A protein surface that mixes charged and hydrophobic groups sets a binder two tasks at once. It must cover nonpolar side chains closely enough to displace water, and it must offer partners to any charges that it buries along the way. The site considered here, on cytochrome P-450:NADPH-P-450 reductase from Listeria, is such a surface, and the sequence shown may represent a single domain of that protein. Nothing has been tested at the bench, so all structures and all changes in binding are computational predictions.

The target sequence is: MLDWKGVVLREEALRRAMLASDVSSLDRLLADDFVFVDHFGRKVTKQDDLEAHRQKVFQLHQLDIVAQDKRVVGGNVVTVSEVVLAGVADGESFTDRLVYTRIWRKDAENGWQVTSGQCTRIQ

The starting minibinder, 69 residues long, is: MRLSRRARRILRRLRRRLRRRGSDDPDEQDVRVYVFFAAEAGFISDADAARIERAYREGRLAALLASLD

Here is the predicted structure of the unmutated complex.
Amino acid sequence: MLDWKGVVLREEALRRAMLASDVSSLDRLLADDFVFVDHFGRKVTKQDDLEAHRQKVFQLHQLDIVAQDKRVVGGNVVTVSEVVLAGVADGESFTDRLVYTRIWRKDAENGWQVTSGQCTRIQ
Amino acid sequence: MRLSRRARRILRRLRRRLRRRGSDDPDEQDVRVYVFFAAEAGFISDADAARIERAYREGRLAALLASLD
């Protein structure tokens, strides 16, 4: 029996790690072959994602999942999460609204990890 | 074409990073780390991100970084 309920917990762990720029947790939650396609259609690797968090170019204070759908596809779980985020960089506030699609694969050693994802900006 | 205040701040951070590693020449990872993630988060506009990325593709980003105050 596929335990997709574990993905709900892993999505929350990912949310917290992104919000805190917790590189150690991100490293465990992202598969080593992780590929992300940004809203420009550009491929971004796991190392790029970790480095962006290490550099702390901006600091988030809100990363809320306002809607989330989940689908089991073969042995994997696909999540579609609508997110509102906000933060501050050099004293200036910003906000955004995105939809993230992620594919979660269960790894025998590490549990559920994100293998790929993409986002679309909501106007 | 004039970049926003936020875009110039991101570029100044990139310039400081390059100087610390003894380089004047940004690479594709530098653009991904400093520009694309800032646009994803909404800190800089998609238009400014596209302008910076175009400067990189056209070999003009190093000169753009050098021209910042």
């Amino acid at each position: 029996m596929l335990d997709w309920k574990g993905v709900v917990l892993r999505e929350e762990a990912l949310r917290r790690a992104m919000l805190a720029s917790d590189v150690s947790s991100l490293d465990r939650l992202l598969a080593d072959d992780f590929v992300f396609v940004d809203h420009f259609g550009r491929k971004v690797t796991k190392q790029d994602d970790l480095e962006a968090h290490r550099q702390k170019v901006f600091q988030l204070h809100q990363l809320d999942i306002v809607a989330q759908d989940k689908r089991v596809v073969g042995g994997n779980v696909v999540t579609v999460s609508e997110v509102v985020l906000a933060g501050v960089a050099d004293g200036e506030s910003f906000t955004d609204r995105l939809v993230y699609t992620r594919i979660w694969r269960k790894d025998a050693e590490n549990g559920w990890q994100v293998t790929s994802g993409q986002c679309t900006r909501i106007q | 074409m004039r970049l926003s205040r936020r875009a110039r701040r991101i570029l100044r951070r990139l310039r400081r990073r390059l100087r610390r590693r003894g380089s004047d020449d940004p690479d594709e990872q530098d653009v991904r780390v400093y520009v694309f993630f800032a646009a994803e988060a909404g800190f800089i506009s998609d238009a400014d991100a596209a302008r910076i990325e175009r400067a990189y593709r056209e070999g003009r980003l190093a000169a753009l970084l050098a021209s910042l105050d």

Arginines on the binder's first helix face the target's Glu51, Asp90 and Glu92. The second helix runs across the target's Asp48 and Ala52 toward a group of phenylalanines, and the third lies beside its His39, Phe40, Arg42 and Arg121. Each design below carries one mutation in the binder and is compared with the parent sequence, meaning the best sequence found up to that point.

Phe37Met, in the second helix, gives a predicted gain in binding. The phenylalanine packs against the target's Val44, Asp48, Asp49 and Ala52, whereas the methionine keeps only Asp49 and Ala52. Binder Ala39 also loses touch with target Phe40. The contacts alone do not account for the gain, though a flexible chain may settle into this partly acidic spot more easily than a rigid ring. Met37 enters the parent sequence.

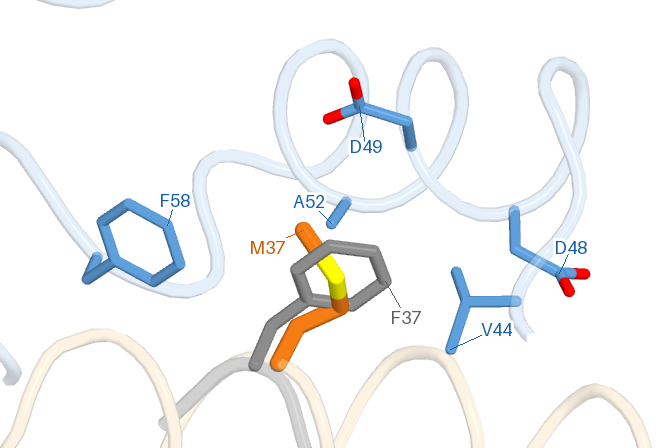
Phe37Met beside target Val44, Asp48, Asp49 and Ala52, with the old side chain in gray, the new one in orange and target residues in blue. Only one of the repeated predictions is pictured each time, with dashes for its possible hydrogen bonds; the description keeps to bonds found in a majority of the models.

With Phe36Val, also in the second helix, computed binding goes down. The binder's Phe36 lies against target Arg42, and an aromatic face is a good partner for an arginine side chain. The valine design has no reliably modelled complex, so the cause is uncertain, but in this parent sequence the ring appears to be useful and is kept.

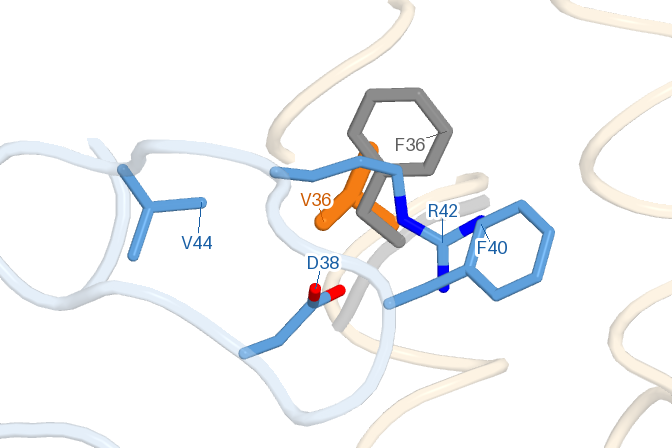
Phe36Val near target Phe40, Arg42 and Val44.

Asp46Asn is expected to reduce affinity. From the third helix, the aspartate hydrogen-bonds to the target's His39, rests on Phe40 and forms a salt bridge with Arg121. Asparagine has nearly the same shape but no charge. Its placement is uncertain, and the loss of the ion pair is the most plausible explanation.

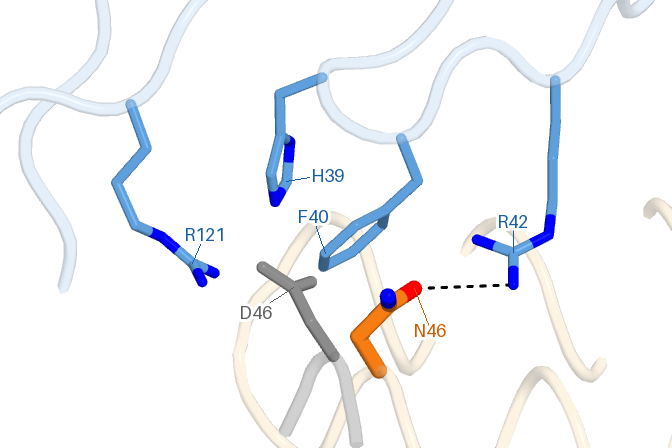
Asp46Asn with target His39, Phe40, Arg42 and Arg121.

Tyr34Met brings a large predicted loss. The tyrosine, on the second helix, packs against the target's Gln55 and Val57, and without it the binder cannot be positioned with confidence. A broad, flat ring probably covers these residues in a way that a narrow chain cannot. The exchange of an aromatic residue for methionine evidently has to be judged position by position.

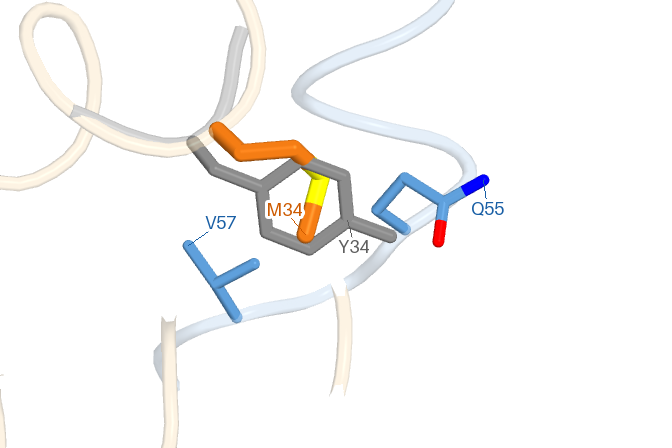
Tyr34Met next to target Gln55 and Val57.

Ala41Phe leaves computed binding about where it was. In the parent sequence, this alanine at the end of the second helix touches the target's Phe58 and Phe94, and the ring extends that reach to Leu85. Elsewhere, binder Ala38 meets target Phe58 and binder Arg9 bonds to the backbone of target Asp90, but Met37 leaves target Asp49. The cost of accommodating the ring may cancel the value of the extra packing. Alanine stays.

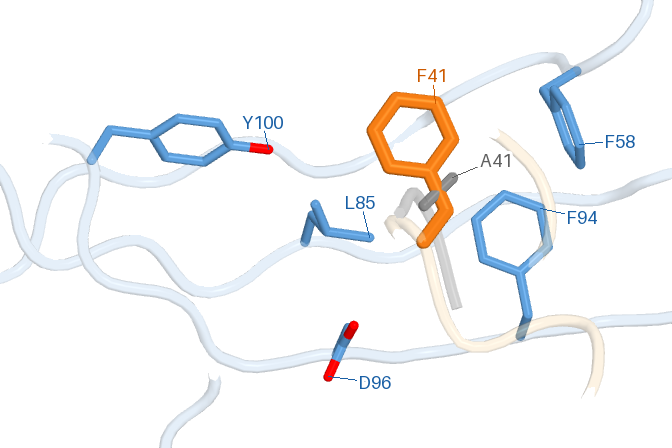
Ala41Phe among target Phe58, Leu85 and Phe94.

Asp46Glu is computed to be strongly unfavorable. Glutamate preserves the charge that pairs with target Arg121 but carries it one methylene farther out, and no dependable binding mode emerges. Together with the asparagine result, this suggests that the site around the target's His39 and Arg121 needs a carboxylate held at a particular distance from the binder's backbone.

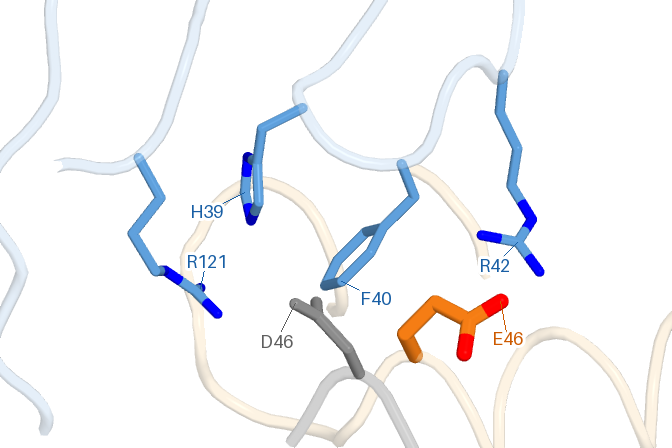
Asp46Glu alongside target His39, Phe40 and Arg121.

Gln29Ser makes no appreciable difference in silico. The glutamine, early in the second helix, hydrogen-bonds to target Asp48, which the shorter serine only grazes. Meanwhile, binder Arg9 gains a hydrogen bond to the backbone of target Asp90. Either the changes offset each other or the glutamine's bond is worth little, as is common where water competes. Gln29 is retained.

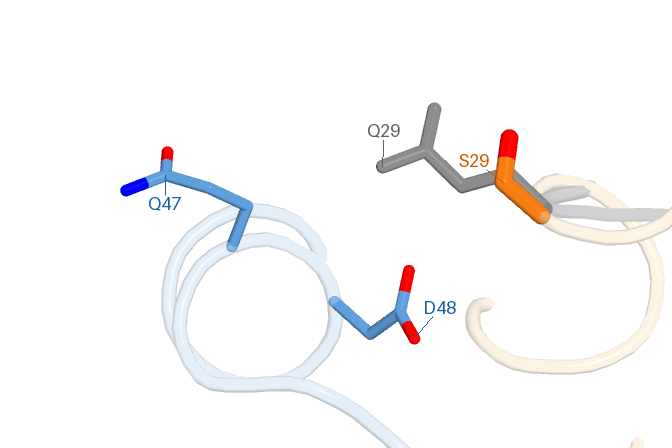
Gln29Ser close to target Gln47 and Asp48.

For Ala39Val, computed binding falls sharply. This second-helix alanine engages target Arg121 through a backbone hydrogen bond, which requires the main chain to come close. Valine could in principle make the same bond, but its branched side chain may prevent the approach. That remains an inference, since the mutant complex is poorly defined.

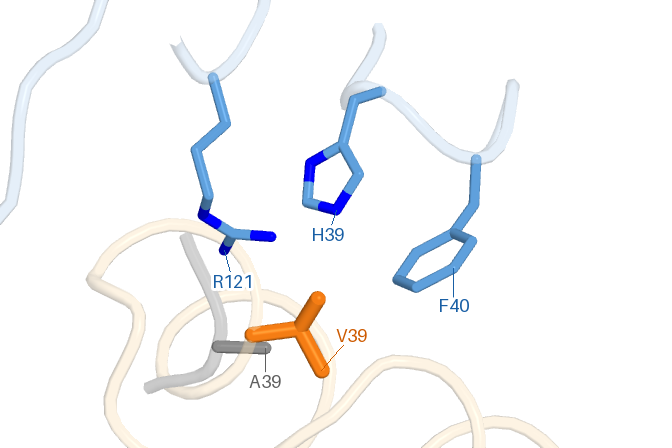
Ala39Val facing target His39, Phe40 and Arg121.

Gln29Thr underperforms the parent sequence in silico and yields no trustworthy arrangement of the two proteins. Losing the hydrogen bond to target Asp48 is unlikely to be the whole reason, because serine gives it up at little predicted cost. Threonine branches at its beta carbon, which may suit this part of the helix less well.

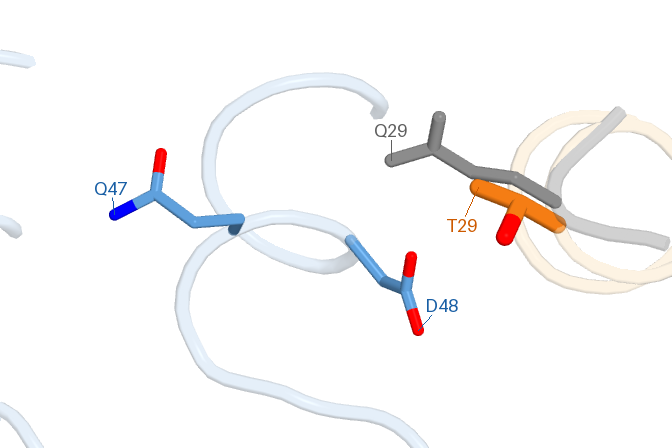
Gln29Thr with target Gln47 and Asp48.

A predicted loss follows from Glu53Val. The glutamate, in the third helix, forms a salt bridge with target Arg42, and valine has neither the charge nor the reach to replace it. The resulting complex is too uncertain to inspect, but the outcome suggests that this arginine benefits from an acidic partner, so Glu53 stays.

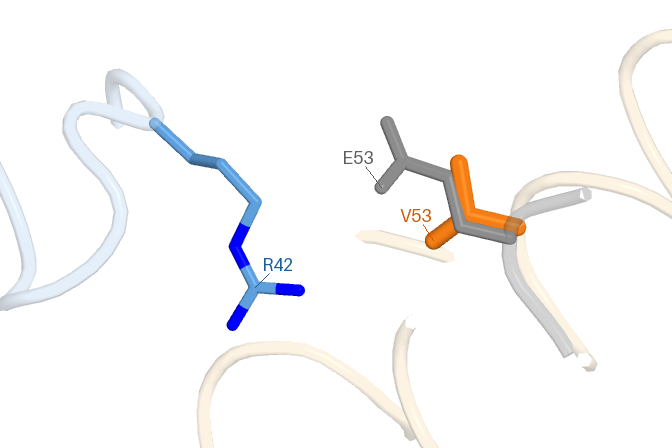
Glu53Val opposite target Arg42.

Val33Tyr is expected to reduce affinity severely. The valine sits on the second helix, against the target's Asp48, Glu51 and Ala52. Where one helix lies directly on another there is often little spare room, and a tyrosine would probably push them apart. The lack of a well-defined complex is consistent with such crowding, though it does not prove it.

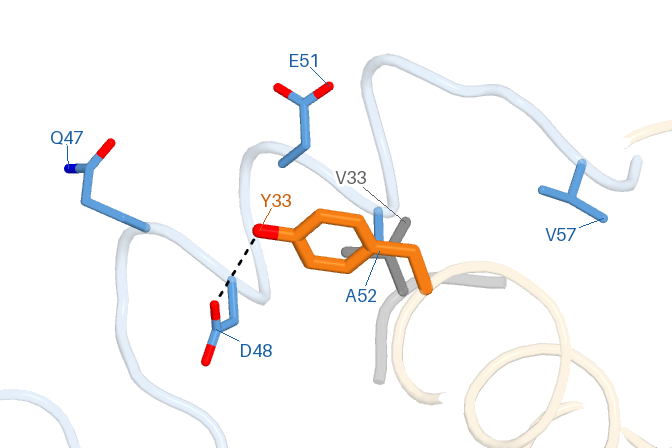
Val33Tyr against target Asp48, Glu51 and Ala52.

With Glu40Ile, computed binding goes up. The glutamate reaches from the second helix to the target's Phe36 and Cys119 and hydrogen-bonds to Tyr100. Isoleucine gives up Cys119 and Tyr100, keeps the target's Phe36, adds Asp38 and Val44, and preserves a backbone hydrogen bond to Arg121. Burying a carboxylate in this largely nonpolar spot, near target Asp38, probably costs more than its hydrogen bond repays.

The surroundings adjust as well. Binder Met37 now touches target Val44, Asp46 takes over from Glu53 as the partner of target Arg42, and binder Arg13 loses contact with target Val57. Ile40 joins Met37 in the parent sequence.

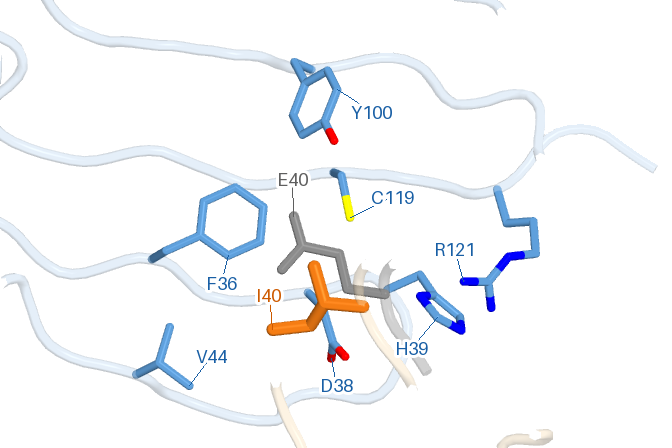
Glu40Ile amid target Phe36, Asp38, Val44, Tyr100, Cys119 and Arg121.

Phe36Val, made this time in the Ile40 background, is computed to be roughly neutral. Phenylalanine and valine both pack on the target's Arg42 and Val44, and with valine the salt bridge from binder Glu53 to Arg42 returns. The same mutation was unfavorable earlier, so the improved packing next door may have made the ring less necessary. The parent sequence keeps Phe36.

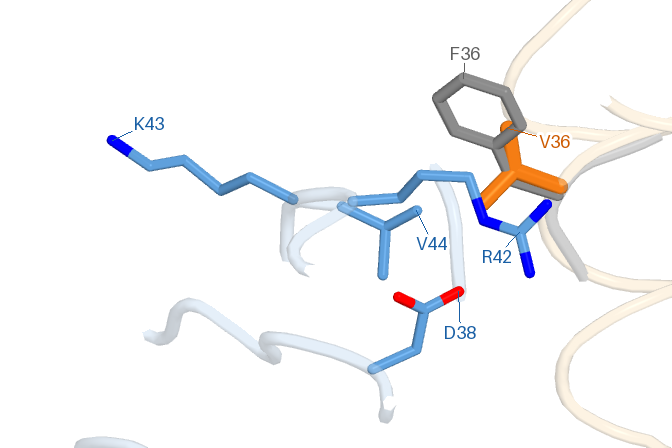
Phe36Val beside target Arg42 and Val44.

Ile40Val causes a steep drop in computed binding. Valine still touches the target's Phe36 and Asp38, but it loses the packing on Val44 and the backbone hydrogen bond to Arg121. The two side chains differ by a single carbon, which suggests that isoleucine's extra reach both fills the space and helps to seat the backbone.

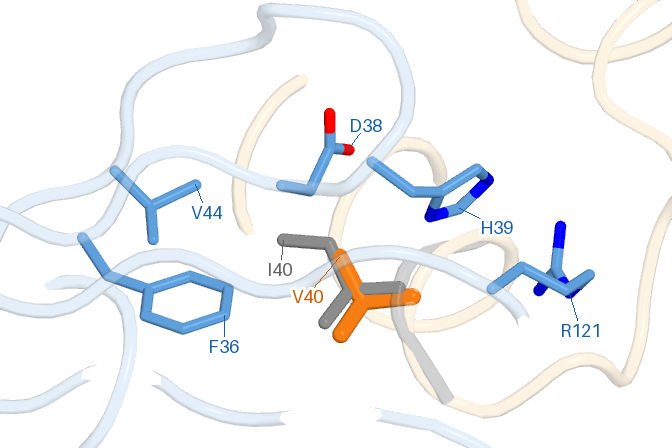
Ile40Val with target Phe36, Asp38, Val44 and Arg121.

Ile40Tyr also underperforms by a wide margin in silico, and the binder finds no convincing position on the target. The space that isoleucine occupies between the target's Phe36, Asp38 and Val44 is probably unable to take a long, rigid ring. With valine apparently too small and tyrosine too large, the preferred range of size looks narrow.

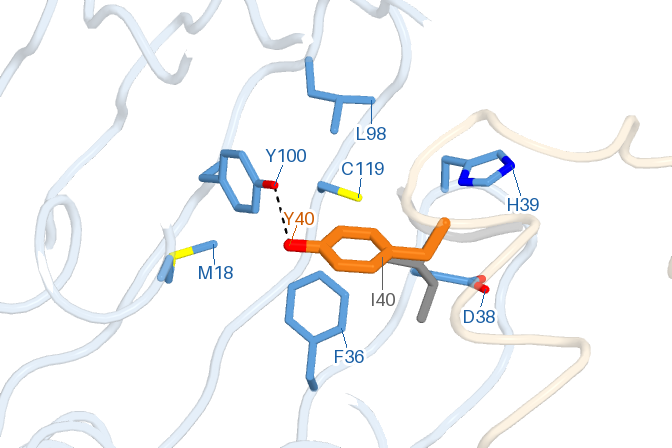
Ile40Tyr near target Phe36, Asp38, Leu98 and Tyr100.

Ala41Val produces a large predicted gain. Valine packs on the same target residues as alanine, Phe58 and Phe94, so the benefit does not come from new partners. Its added methyl groups probably fill the gap beside these rings more snugly, without the bulk that may have cancelled any benefit from phenylalanine in the earlier background. Val41 is carried forward with Met37 and Ile40.

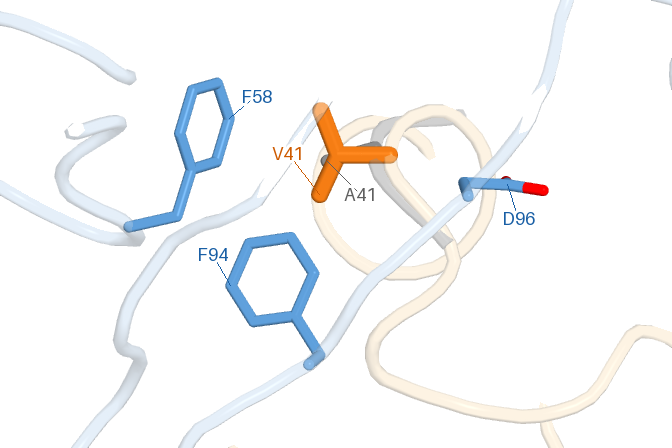
Ala41Val next to target Phe58 and Phe94.

Phe36Met is computed to be highly unfavorable. Methionine touches the target's Arg42 and Val44 just as phenylalanine does. Elsewhere, binder Gln29 loses its hydrogen bond to target Asp48, and Asp46 gains packing on target His39. These small shifts do not explain so large an effect. Since valine was tolerated in one background, aromaticity cannot be an absolute requirement, and methionine's flexibility may be the drawback.

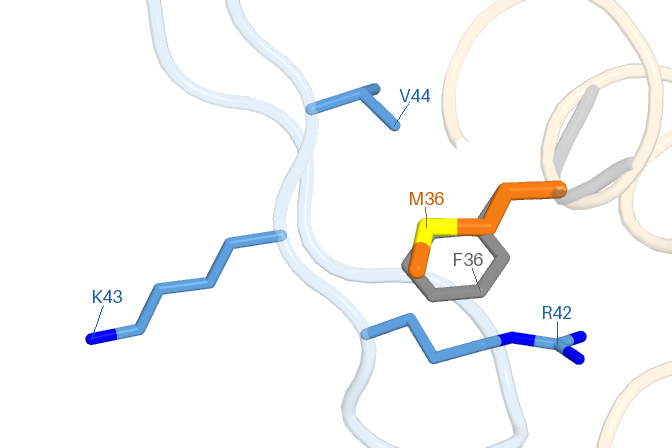
Phe36Met alongside target Arg42, Lys43 and Val44.

Asp46Leu leads to a major predicted loss. Leucine packs on the target's His39 and Phe40, but it cannot make the hydrogen bond to His39 or the salt bridges to Arg42 and Arg121. Binder Glu53 pairs with Arg42 again, evidently without making up the difference. Nonpolar contact appears to be a poor substitute for a well-placed charge here.

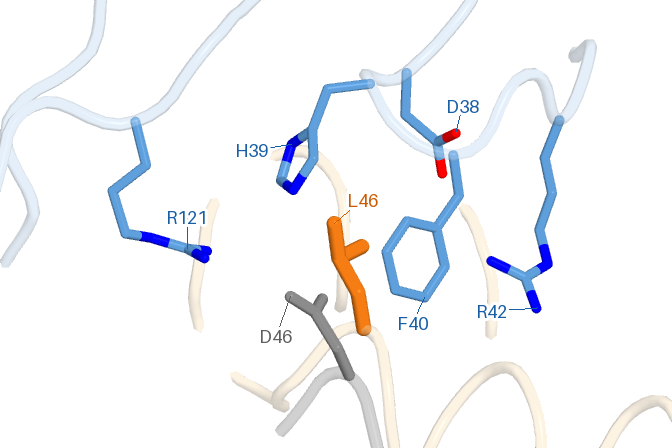
Asp46Leu among target His39, Phe40, Arg42 and Arg121.

Phe43Trp is expected to reduce affinity greatly. From the loop between the second and third helices, either ring packs on the target's Ala89, Glu92 and Phe94. The unchanged contacts leave the result unexplained, although the larger indole may fit less comfortably or strain the loop. Phe43 is kept.

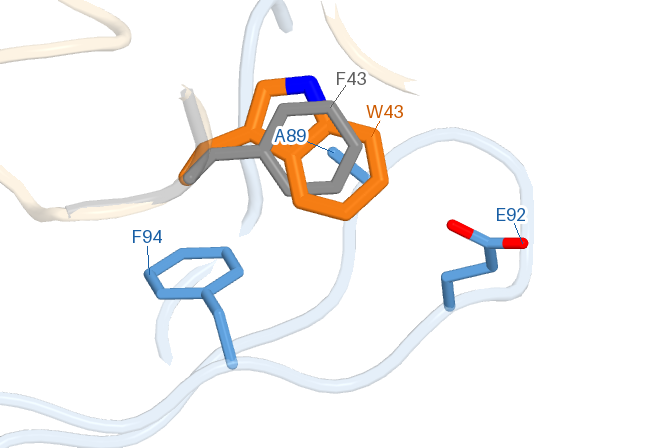
Phe43Trp against target Ala89, Glu92 and Phe94.

The best design overall combines Phe37Met, Glu40Ile and Ala41Val. It far outperforms the starting sequence in silico, and its interface is modelled with confidence.

Its sequence is: MRLSRRARRILRRLRRRLRRRGSDDPDEQDVRVYVFMAAIVGFISDADAARIERAYREGRLAALLASLD

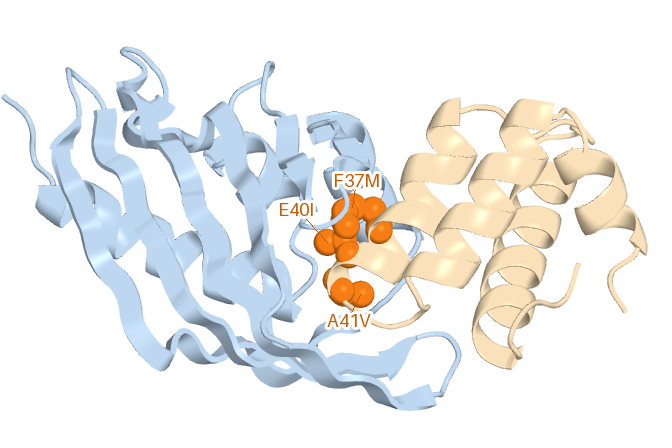
The final complex, with the target in pale blue, the binder in pale orange and the side chains that differ from the start as orange spheres.

For this target, the predictions favor a closely fitted hydrophobic center on the binder's second helix: methionine at 37 over the target's Val44 and Ala52, isoleucine at 40 against its Phe36 and Val44, and valine at 41 against its Phe58 and Phe94. Around that center they favor small residues where the chains come close, Val33 and Ala39, and aromatic rings at Tyr34, Phe36 and Phe43, although the need for a ring at 36 depends on the background.

Among the polar positions, the clearest preference is for aspartate at 46, facing the target's His39, Arg42 and Arg121. Glutamate is preferred to valine at 53, at least before Ile40 is introduced, and glutamine or serine serves at 29. The binder's Arg5, Arg6, Arg9, Arg17 and Arg32 pair with target acids in the final model, but their individual worth is untested.

The changes to avoid, according to the predictions, are added bulk at 33, 39 or 43, methionine at 34 or 36, threonine at 29, a charged, smaller or much larger residue at 40, and a longer or uncharged one at 46. Throughout, the fit of a side chain is a better guide to computed binding than the number of target residues it touches.